The target, a bacterial peptidase or one domain of it: MIISFRHKGLEQFFETGSKKGIQADHSNKLARILDRLDSSTSPKDMDLPAYRLHSLKDREKGRWSVWVNGNWRVTFEFKGENAIIVDYEDYH

The starting binder, a nanobody: EVQLVESGGGLVQPGGSLRLSCAASGFTFSRRNMYWVRQAPGKGLEWVSEINRNDGSTKYADSVEGRFTISRDNAKNTLYLQMNSLRPEDTAVYYCAKALVRGKLDPDDFYSRGQGTLVTVSS

Here is the predicted structure of the unmutated complex.
């Protein structure tokens, strides 16, 4: 279950449906990613081909990344069975 | 895995009543707004009713307000729709639905729904 966000616009989208803090053309994929993440108990539950799940390294060790579109990612970590510090990032 | 299983549909005469049930699993039911939507023959999906996750407040489409009542039992992970004073235009497949995000979405937005239960209102 998702219990915390780093990205305020993504949090508002997940909690209220407001698209103001995200790219509107990502809204469909972001909703599907977040719904699956909220139903997940571990990073491996996010291992779908279209999501390109991978673990992050160095300062972000313990965090995971799934692909949204272009350079955009949703990143997160797990504390027990809960997803925490969920972020929405442009990776240039 | 998210599962929504609707039941309680059937054939009923105009003015009759039915109670639909929806068994939910694979998500935290108590933390999600829940919806009833329906699809009449040859038409698109129509939003029917919503129940709020926090305070249990309810909303209805104008076409059903005063006749239908949405309710939930969080202990049983079950959503209900009490349908009274049924009319032929209520004939549809009825779906229990969860939005893909926790917030309210427009009726044309993102829902996960079950297989549906057929309600036929005919004399």

Numbering is sequential along each chain and follows no antibody scheme. The site spans two helical stretches of the target: Phe13, Phe14 and Ala31 form a hydrophobic patch, with acidic Glu15, Asp35 and Asp38 and basic Lys19 nearby. The binder's CDR3 loop sets Leu100 and Val101 against this patch, while charged residues from all three CDR loops form salt bridges.

All structures and binding outcomes here are computational estimates, and none has been measured. Each variant is made from and compared with the parent sequence, the best design so far.

## Variant 1: K98N+L100Y

The binder receives K98N+L100Y, and the predicted outcome is a large decline in binding. In the parent sequence, Lys98 pairs with target Asp35 and Leu100 rests against target Ala31 and Asp35. The variant has no reliable pose, but asparagine lacks the charge for that pairing, and tyrosine may be too bulky beside the helix.

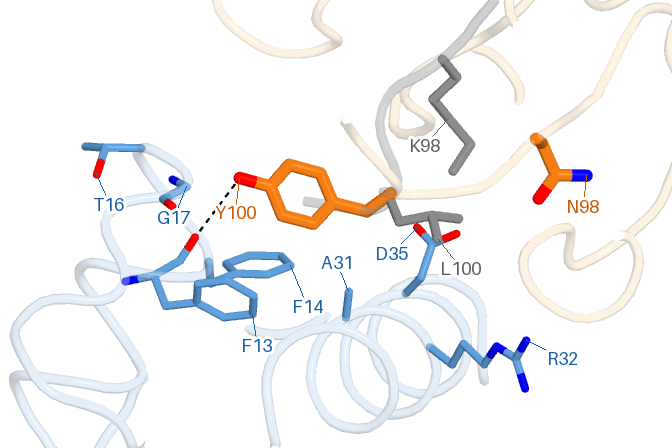
L100Y and K98N near target Ala31, Arg32 and Asp35, with old side chains gray, new ones orange and target residues blue. Throughout, dashed lines are the polar contacts of just the one model drawn; the text counts only contacts that most of the models share.

## Variant 2: G26S+R53H+L100T+F110Y

When G26S+R53H+L100T+F110Y is applied, binding is expected to weaken. The new contacts are uncertain. Histidine is mostly neutral and probably cannot keep the salt bridge from binder Arg53 to target Glu15, while threonine offers less hydrophobic surface than leucine. No single edit can be blamed.

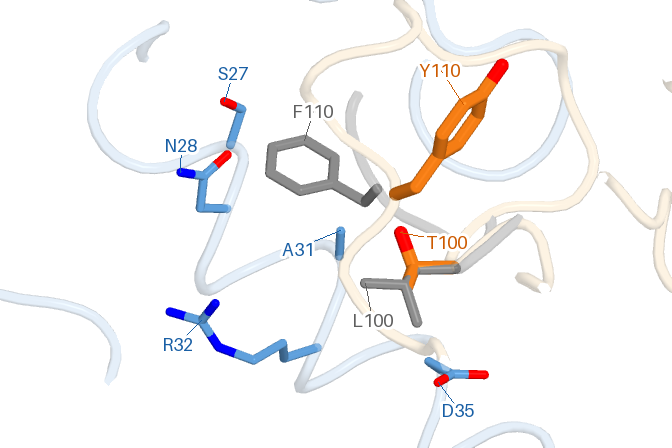
L100T and F110Y near target Ser27, Asn28, Ala31 and Asp35.

## Variant 3: R102W+F110S

With R102W+F110S present, the binder's predicted hold loosens. Binder Arg102 ordinarily pairs with target Glu15 and Asp38, and binder Phe110 lies against target Ser27, Asn28 and Ala31. The variant cannot be placed reliably, but tryptophan cannot form salt bridges and serine covers little surface.

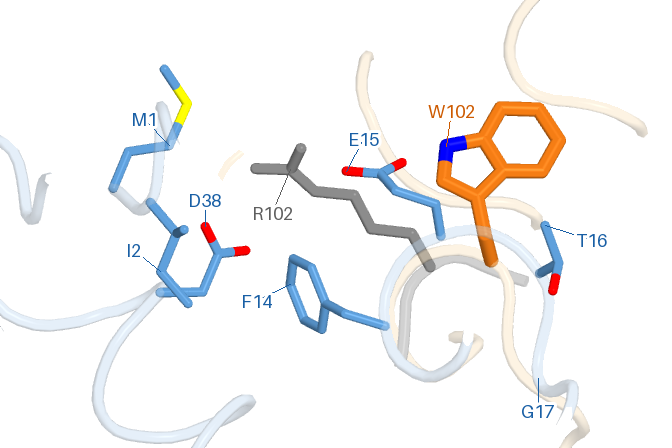
R102W, laid onto the parent sequence's pose, near target Phe14, Glu15 and Asp38.

## Variant 4: G26S+R31K+R32Y+D109E

Under G26S+R31K+R32Y+D109E, modelled binding is better. Binder position 32 trades salt bridges with target Asp35 and Asp38 for a hydrogen bond to that same Asp38. Binder Lys31 still contacts target Met1, and binder Glu109 keeps the pairing with target Lys19.

Elsewhere, binder Leu100 gains packing against target Arg32, and binder Gly103 loses a backbone hydrogen bond to target Glu15. Fewer salt bridges need not mean a poorer design, though no edit is isolated here. All four are carried forward.

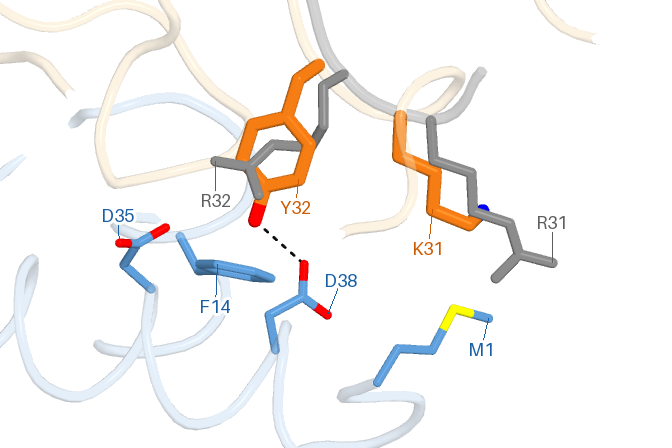
R32Y and R31K near target Met1, Asp35 and Asp38.

## Variant 5: D106E+D108G

The D106E+D108G variant is predicted to bind more tightly than the parent sequence. Binder Asp106 only grazes target Lys19, and neither binder Asp108 nor the two new residues contact the target consistently. The contacts do not explain the gain. Both edits are carried forward.

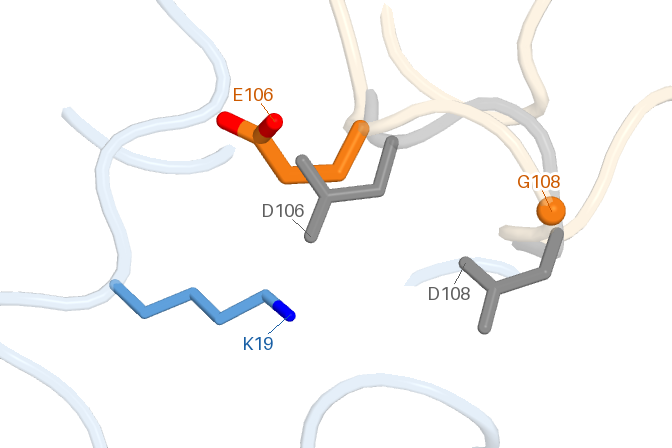
D106E and D108G, shown with target Lys19.

## Variant 6: K104R+S112T

The edits K104R+S112T are made, and the computed outcome is essentially no change in binding. Before and after, binder position 104 brushes target Thr16 and Gly17, and position 112 brushes target Asp35. Conservative swaps at such light contacts plausibly matter little. The parent sequence stays.

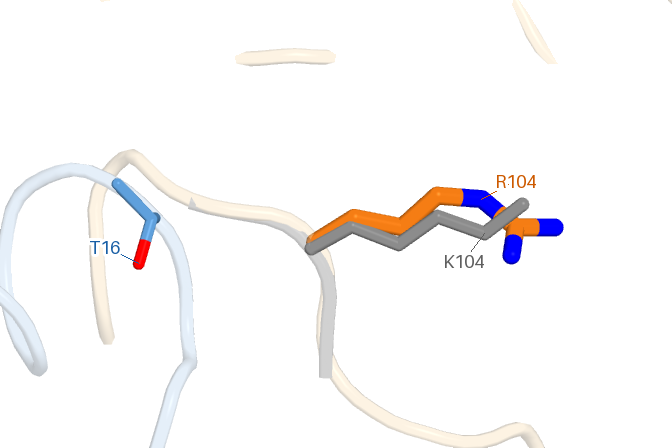
K104R beside target Thr16.

## Variant 7: V101Y+F110Y

When V101Y+F110Y is applied, binding is expected to weaken sharply. Binder Val101 sits against target Phe13, Phe14 and Ala31, whereas tyrosine meets target Phe14 and Gly17, suggesting that its ring does not fit the valine's place. Binder Tyr110 adds packing against target Arg32, and its share in the result is unknown.

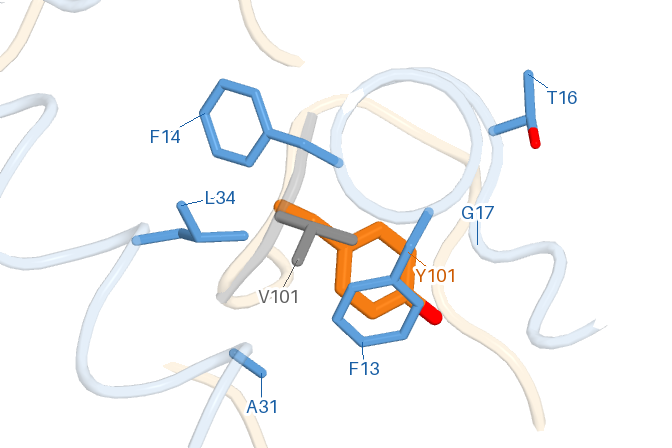
V101Y among target Phe13, Phe14, Gly17 and Ala31.

## Variant 8: S26G+N52R+V101I+K104G

With S26G+N52R+V101I+K104G present, the modelled hold loosens. Binder Ile101 keeps the valine's partners, and the other edited positions have little or no target contact, but binder Leu100 loses its packing against target Arg32. Isoleucine's extra carbon or the flexible glycines may shift the loops.

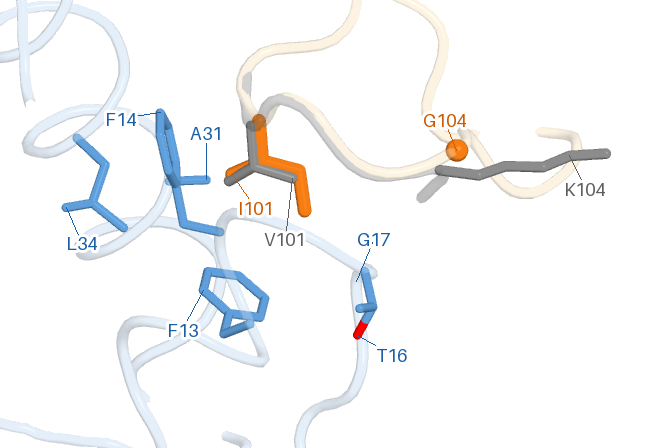
V101I and K104G near target Phe13, Phe14, Thr16 and Ala31.

## Variant 9: V101L+L105N+E109D+F110Y

Under V101L+L105N+E109D+F110Y, predicted binding is far worse. Binder Leu101 still reaches the hydrophobic patch, but position 105 loses its light contact and the shorter Asp109 no longer pairs with target Lys19. Binder Tyr110 gains hydrogen bonds to target Lys19, Ser27 and Asn28, so added hydrogen bonds alone do not ensure a better design.

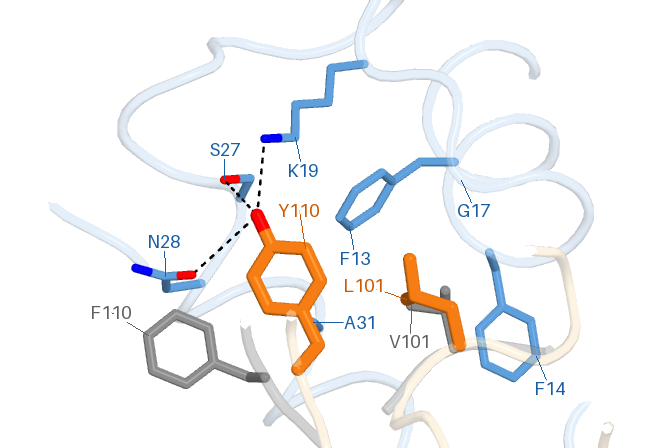
V101L and F110Y near target Phe13, Phe14, Lys19 and Asn28.

## Variant 10: Y32R+R53Y+K104G+E109D

The Y32R+R53Y+K104G+E109D variant is predicted to bind less tightly than the parent sequence. Binder Arg32 regains salt bridges with target Asp35 and Asp38, but binder Tyr53 only skims target Glu15, and binder Asp109 loses target Lys19. The lost pairings may outweigh the restored ones.

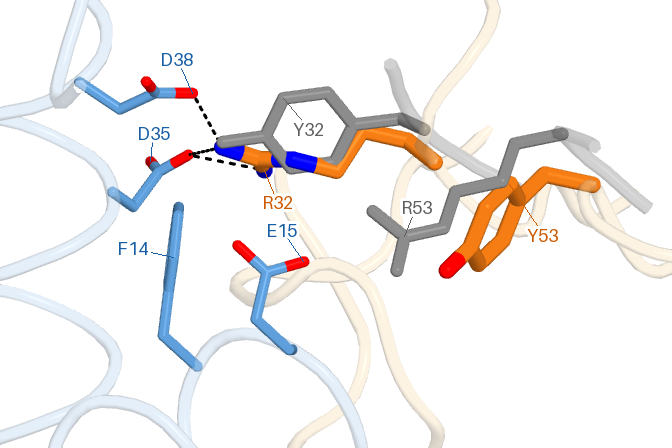
Y32R and R53Y near target Glu15, Asp35 and Asp38.

## Variant 11: Y32F+R53D+R102N+E109R

The binder receives Y32F+R53D+R102N+E109R, and the predicted outcome is a steep decline, with no dependable pose. Charge is a likely cause. In the parent sequence's geometry, R53D would put an acid beside target Glu15, E109R would put a base beside target Lys19, and R102N would remove the charge shared by target Glu15 and Asp38.

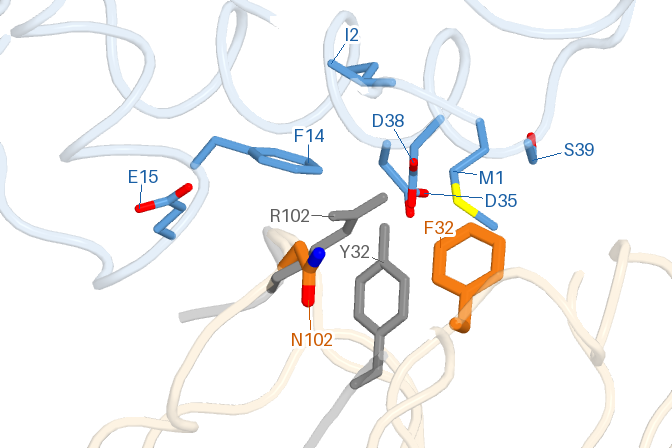
R102N and Y32F near target Phe14, Glu15 and Asp38.

## Variant 12: K31V+K98N+R102Y+L105N

When K31V+K98N+R102Y+L105N is applied, binding is expected to weaken greatly. No trustworthy structure emerges. Binder Lys98 and Arg102 together pair with target Asp35, Glu15 and Asp38, so neutralizing both probably spoils the match to this acidic surface.

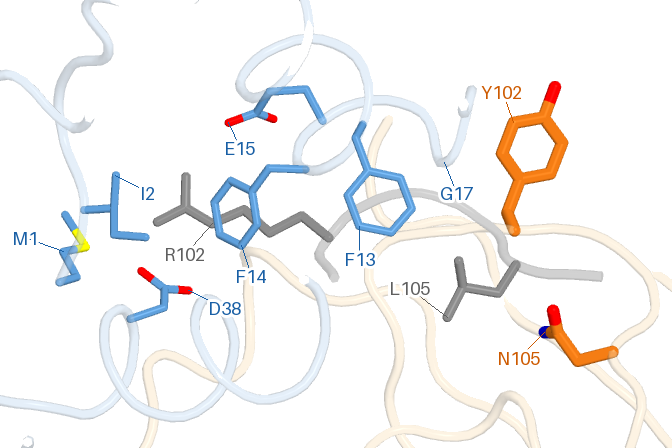
R102Y and L105N, laid onto the parent sequence's pose, near target Phe13, Glu15 and Asp38.

## Variant 13: L100F+G103R

With L100F+G103R present, the computed hold loosens drastically and the pose becomes uncertain. In the parent sequence, Leu100 fits against target Ala31, Arg32 and Asp35, and Gly103 makes a backbone hydrogen bond with target Phe14. Larger side chains may crowd either close approach.

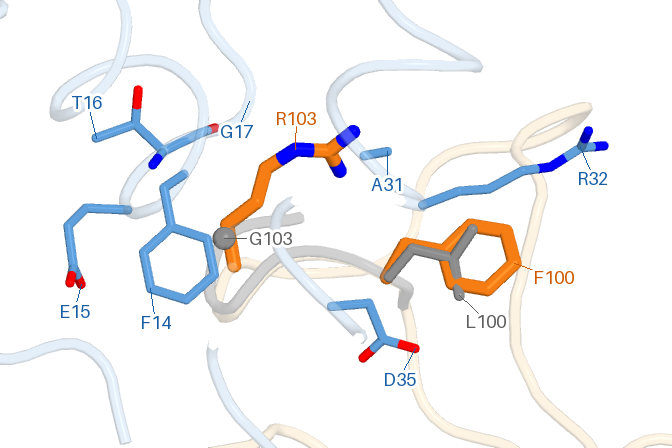
L100F and G103R near target Phe14, Ala31, Arg32 and Asp35.

## Variant 14: F27P+L105F

Under F27P+L105F, modelled binding is far worse. Binder Phe105 packs more fully against target Phe13 and Gly17, but position 27 loses its faint contact with target Ser39, and binder Arg102 loses its hydrogen bond to the backbone of target Ile2. These shifts hardly explain so large a drop; proline may distort CDR1.

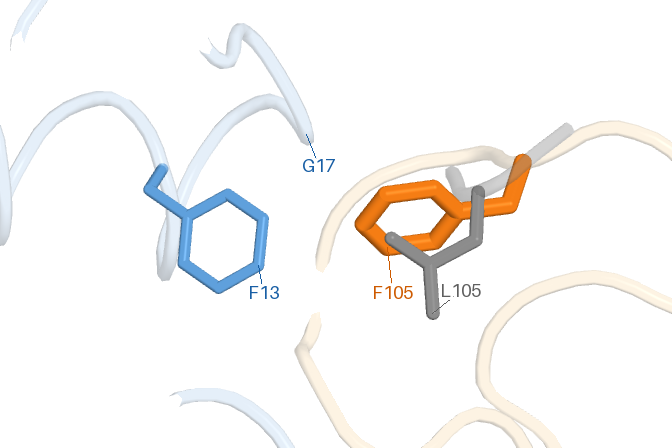
L105F beside target Phe13 and Gly17.

## Variant 15: Y32F+F110Q

The Y32F+F110Q variant is predicted to bind more tightly than the parent sequence. Binder Gln110 replaces packing against target Asn28 with a hydrogen bond to target Arg32, plausibly a better match for this polar edge. Binder Phe32, lacking a hydroxyl, gives up the hydrogen bond to target Asp38.

Other contacts shift too. Binder Glu1 gains hydrogen bonds to target Ser39, while binder Arg53 loses its salt bridge, and binder Arg102 and Gly103 lose bonds to the backbones of target Ile2 and Phe14, respectively. Neither edit can be credited alone, and both are carried forward.

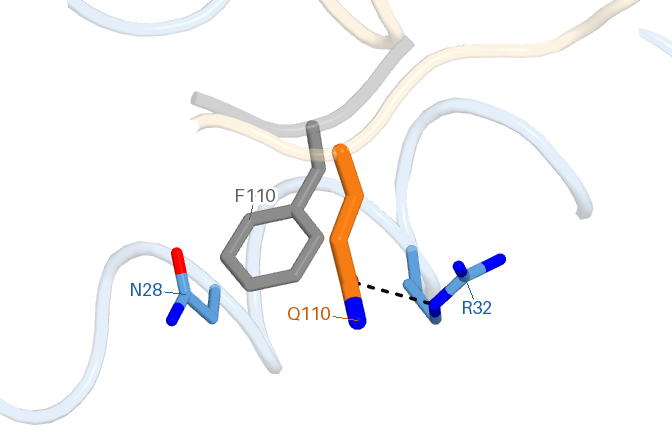
F110Q beside target Asn28 and Arg32.

## Variant 16: S26H+R53Y

The edits S26H+R53Y are made, and the computed outcome is a decline in binding. Binder His26, like serine, only grazes target Asp38 and Ser39. Binder Arg53 hydrogen-bonds to the backbone of target Glu15, whereas tyrosine makes no lasting contact, which is the likelier cause.

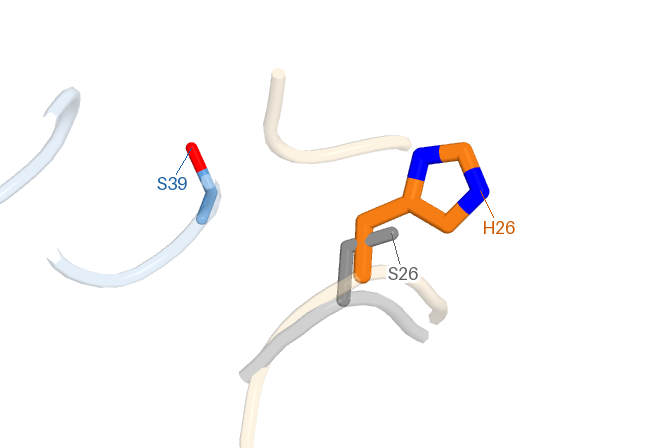
S26H beside target Ser39.

## Variant 17: L100I+Q110S

When L100I+Q110S is applied, binding is expected to weaken severely. The new contacts cannot be assigned with confidence. Isoleucine branches closer to the backbone than leucine and may sit poorly on the target helix, while serine is probably too short to reach target Arg32.

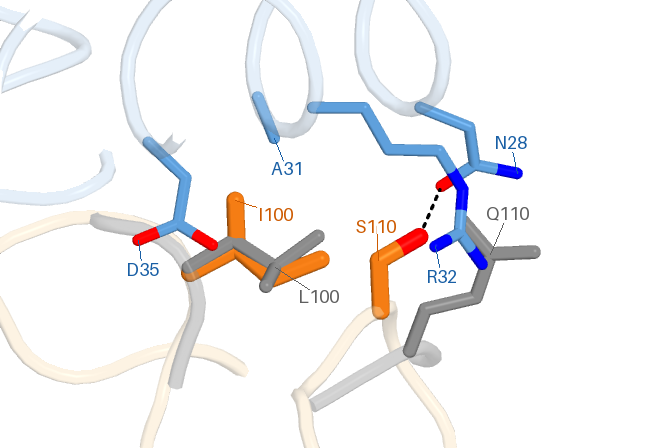
L100I and Q110S near target Asn28, Ala31, Arg32 and Asp35.

## Variant 18: F32W+S112I

With F32W+S112I present, the predicted hold loosens. Binder Trp32 gains packing against target Phe14, but isoleucine cannot keep the hydrogen bond that binder Ser112 now makes to target Asp35. Binder Glu1 also loses a bond to target Ser39. The polar losses may outweigh the added packing.

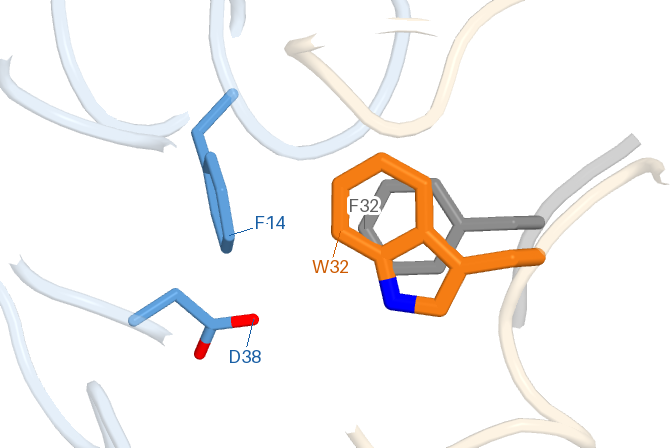
F32W beside target Phe14 and Asp38.

## Variant 19: T28L+L100M+R102N+K104Q

Under T28L+L100M+R102N+K104Q, modelled binding is far worse, and no reliable pose is found. Binder Thr28 and Lys104 scarcely meet the target, so suspicion falls on removing the charge of binder Arg102 and swapping Leu100 for a more flexible methionine.

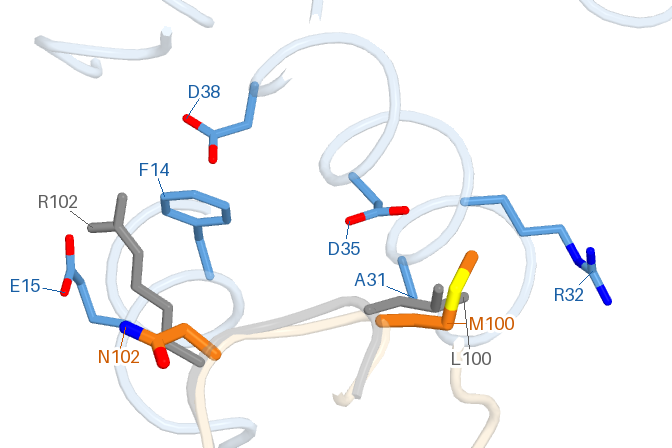
R102N and L100M near target Glu15, Ala31, Asp35 and Asp38.

## The resulting design and the target's preferences

Variant 15 is the best overall and is predicted to bind far better than the start, with a confidently modelled interface. It carries G26S+R31K+R32F+D106E+D108G+D109E+F110Q.

Its sequence: EVQLVESGGGLVQPGGSLRLSCAASSFTFSKFNMYWVRQAPGKGLEWVSEINRNDGSTKYADSVEGRFTISRDNAKNTLYLQMNSLRPEDTAVYYCAKALVRGKLEPGEQYSRGQGTLVTVSS

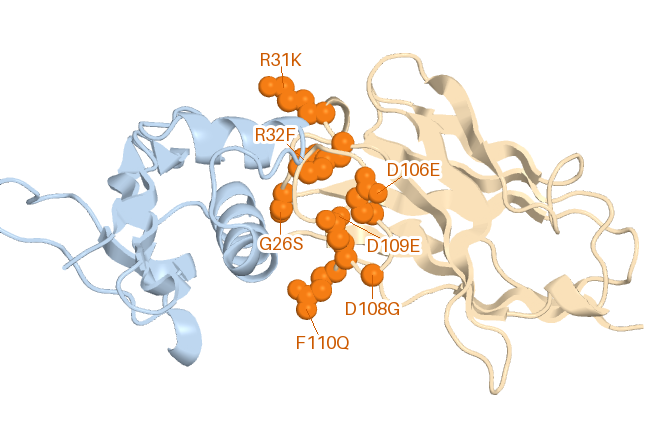
The whole final complex, with the target pale blue, the binder pale orange and side chains that differ from the start as orange spheres.

Because every variant combines edits, preferences at single positions are inferences. The predictions favor a CDR3 with a compact aliphatic center: Leu100 against target Ala31, Arg32 and Asp35, and Val101 against target Phe13, Phe14 and Ala31. Around it they favor complementary charges, with binder Lys98 facing target Asp35, binder Arg102 facing target Glu15 and Asp38, and binder Glu109 facing target Lys19.

At the edges they favor hydrogen-bonding side chains: binder Gln110 to target Arg32, binder Ser112 to target Asp35, and binder Arg53 to the backbone of target Glu15. The binder's N-terminal backbone also bonds to target Ser39, and a single aromatic ring appears to suit binder position 32.

The predictions argue against removing or reversing the paired charges, reshaping binder Leu100 or Val101 even conservatively, enlarging binder Gly103, or placing proline at binder position 27. Extra packing or hydrogen bonds at the rim do not appear to make up for disturbing the central fit and the charges around it.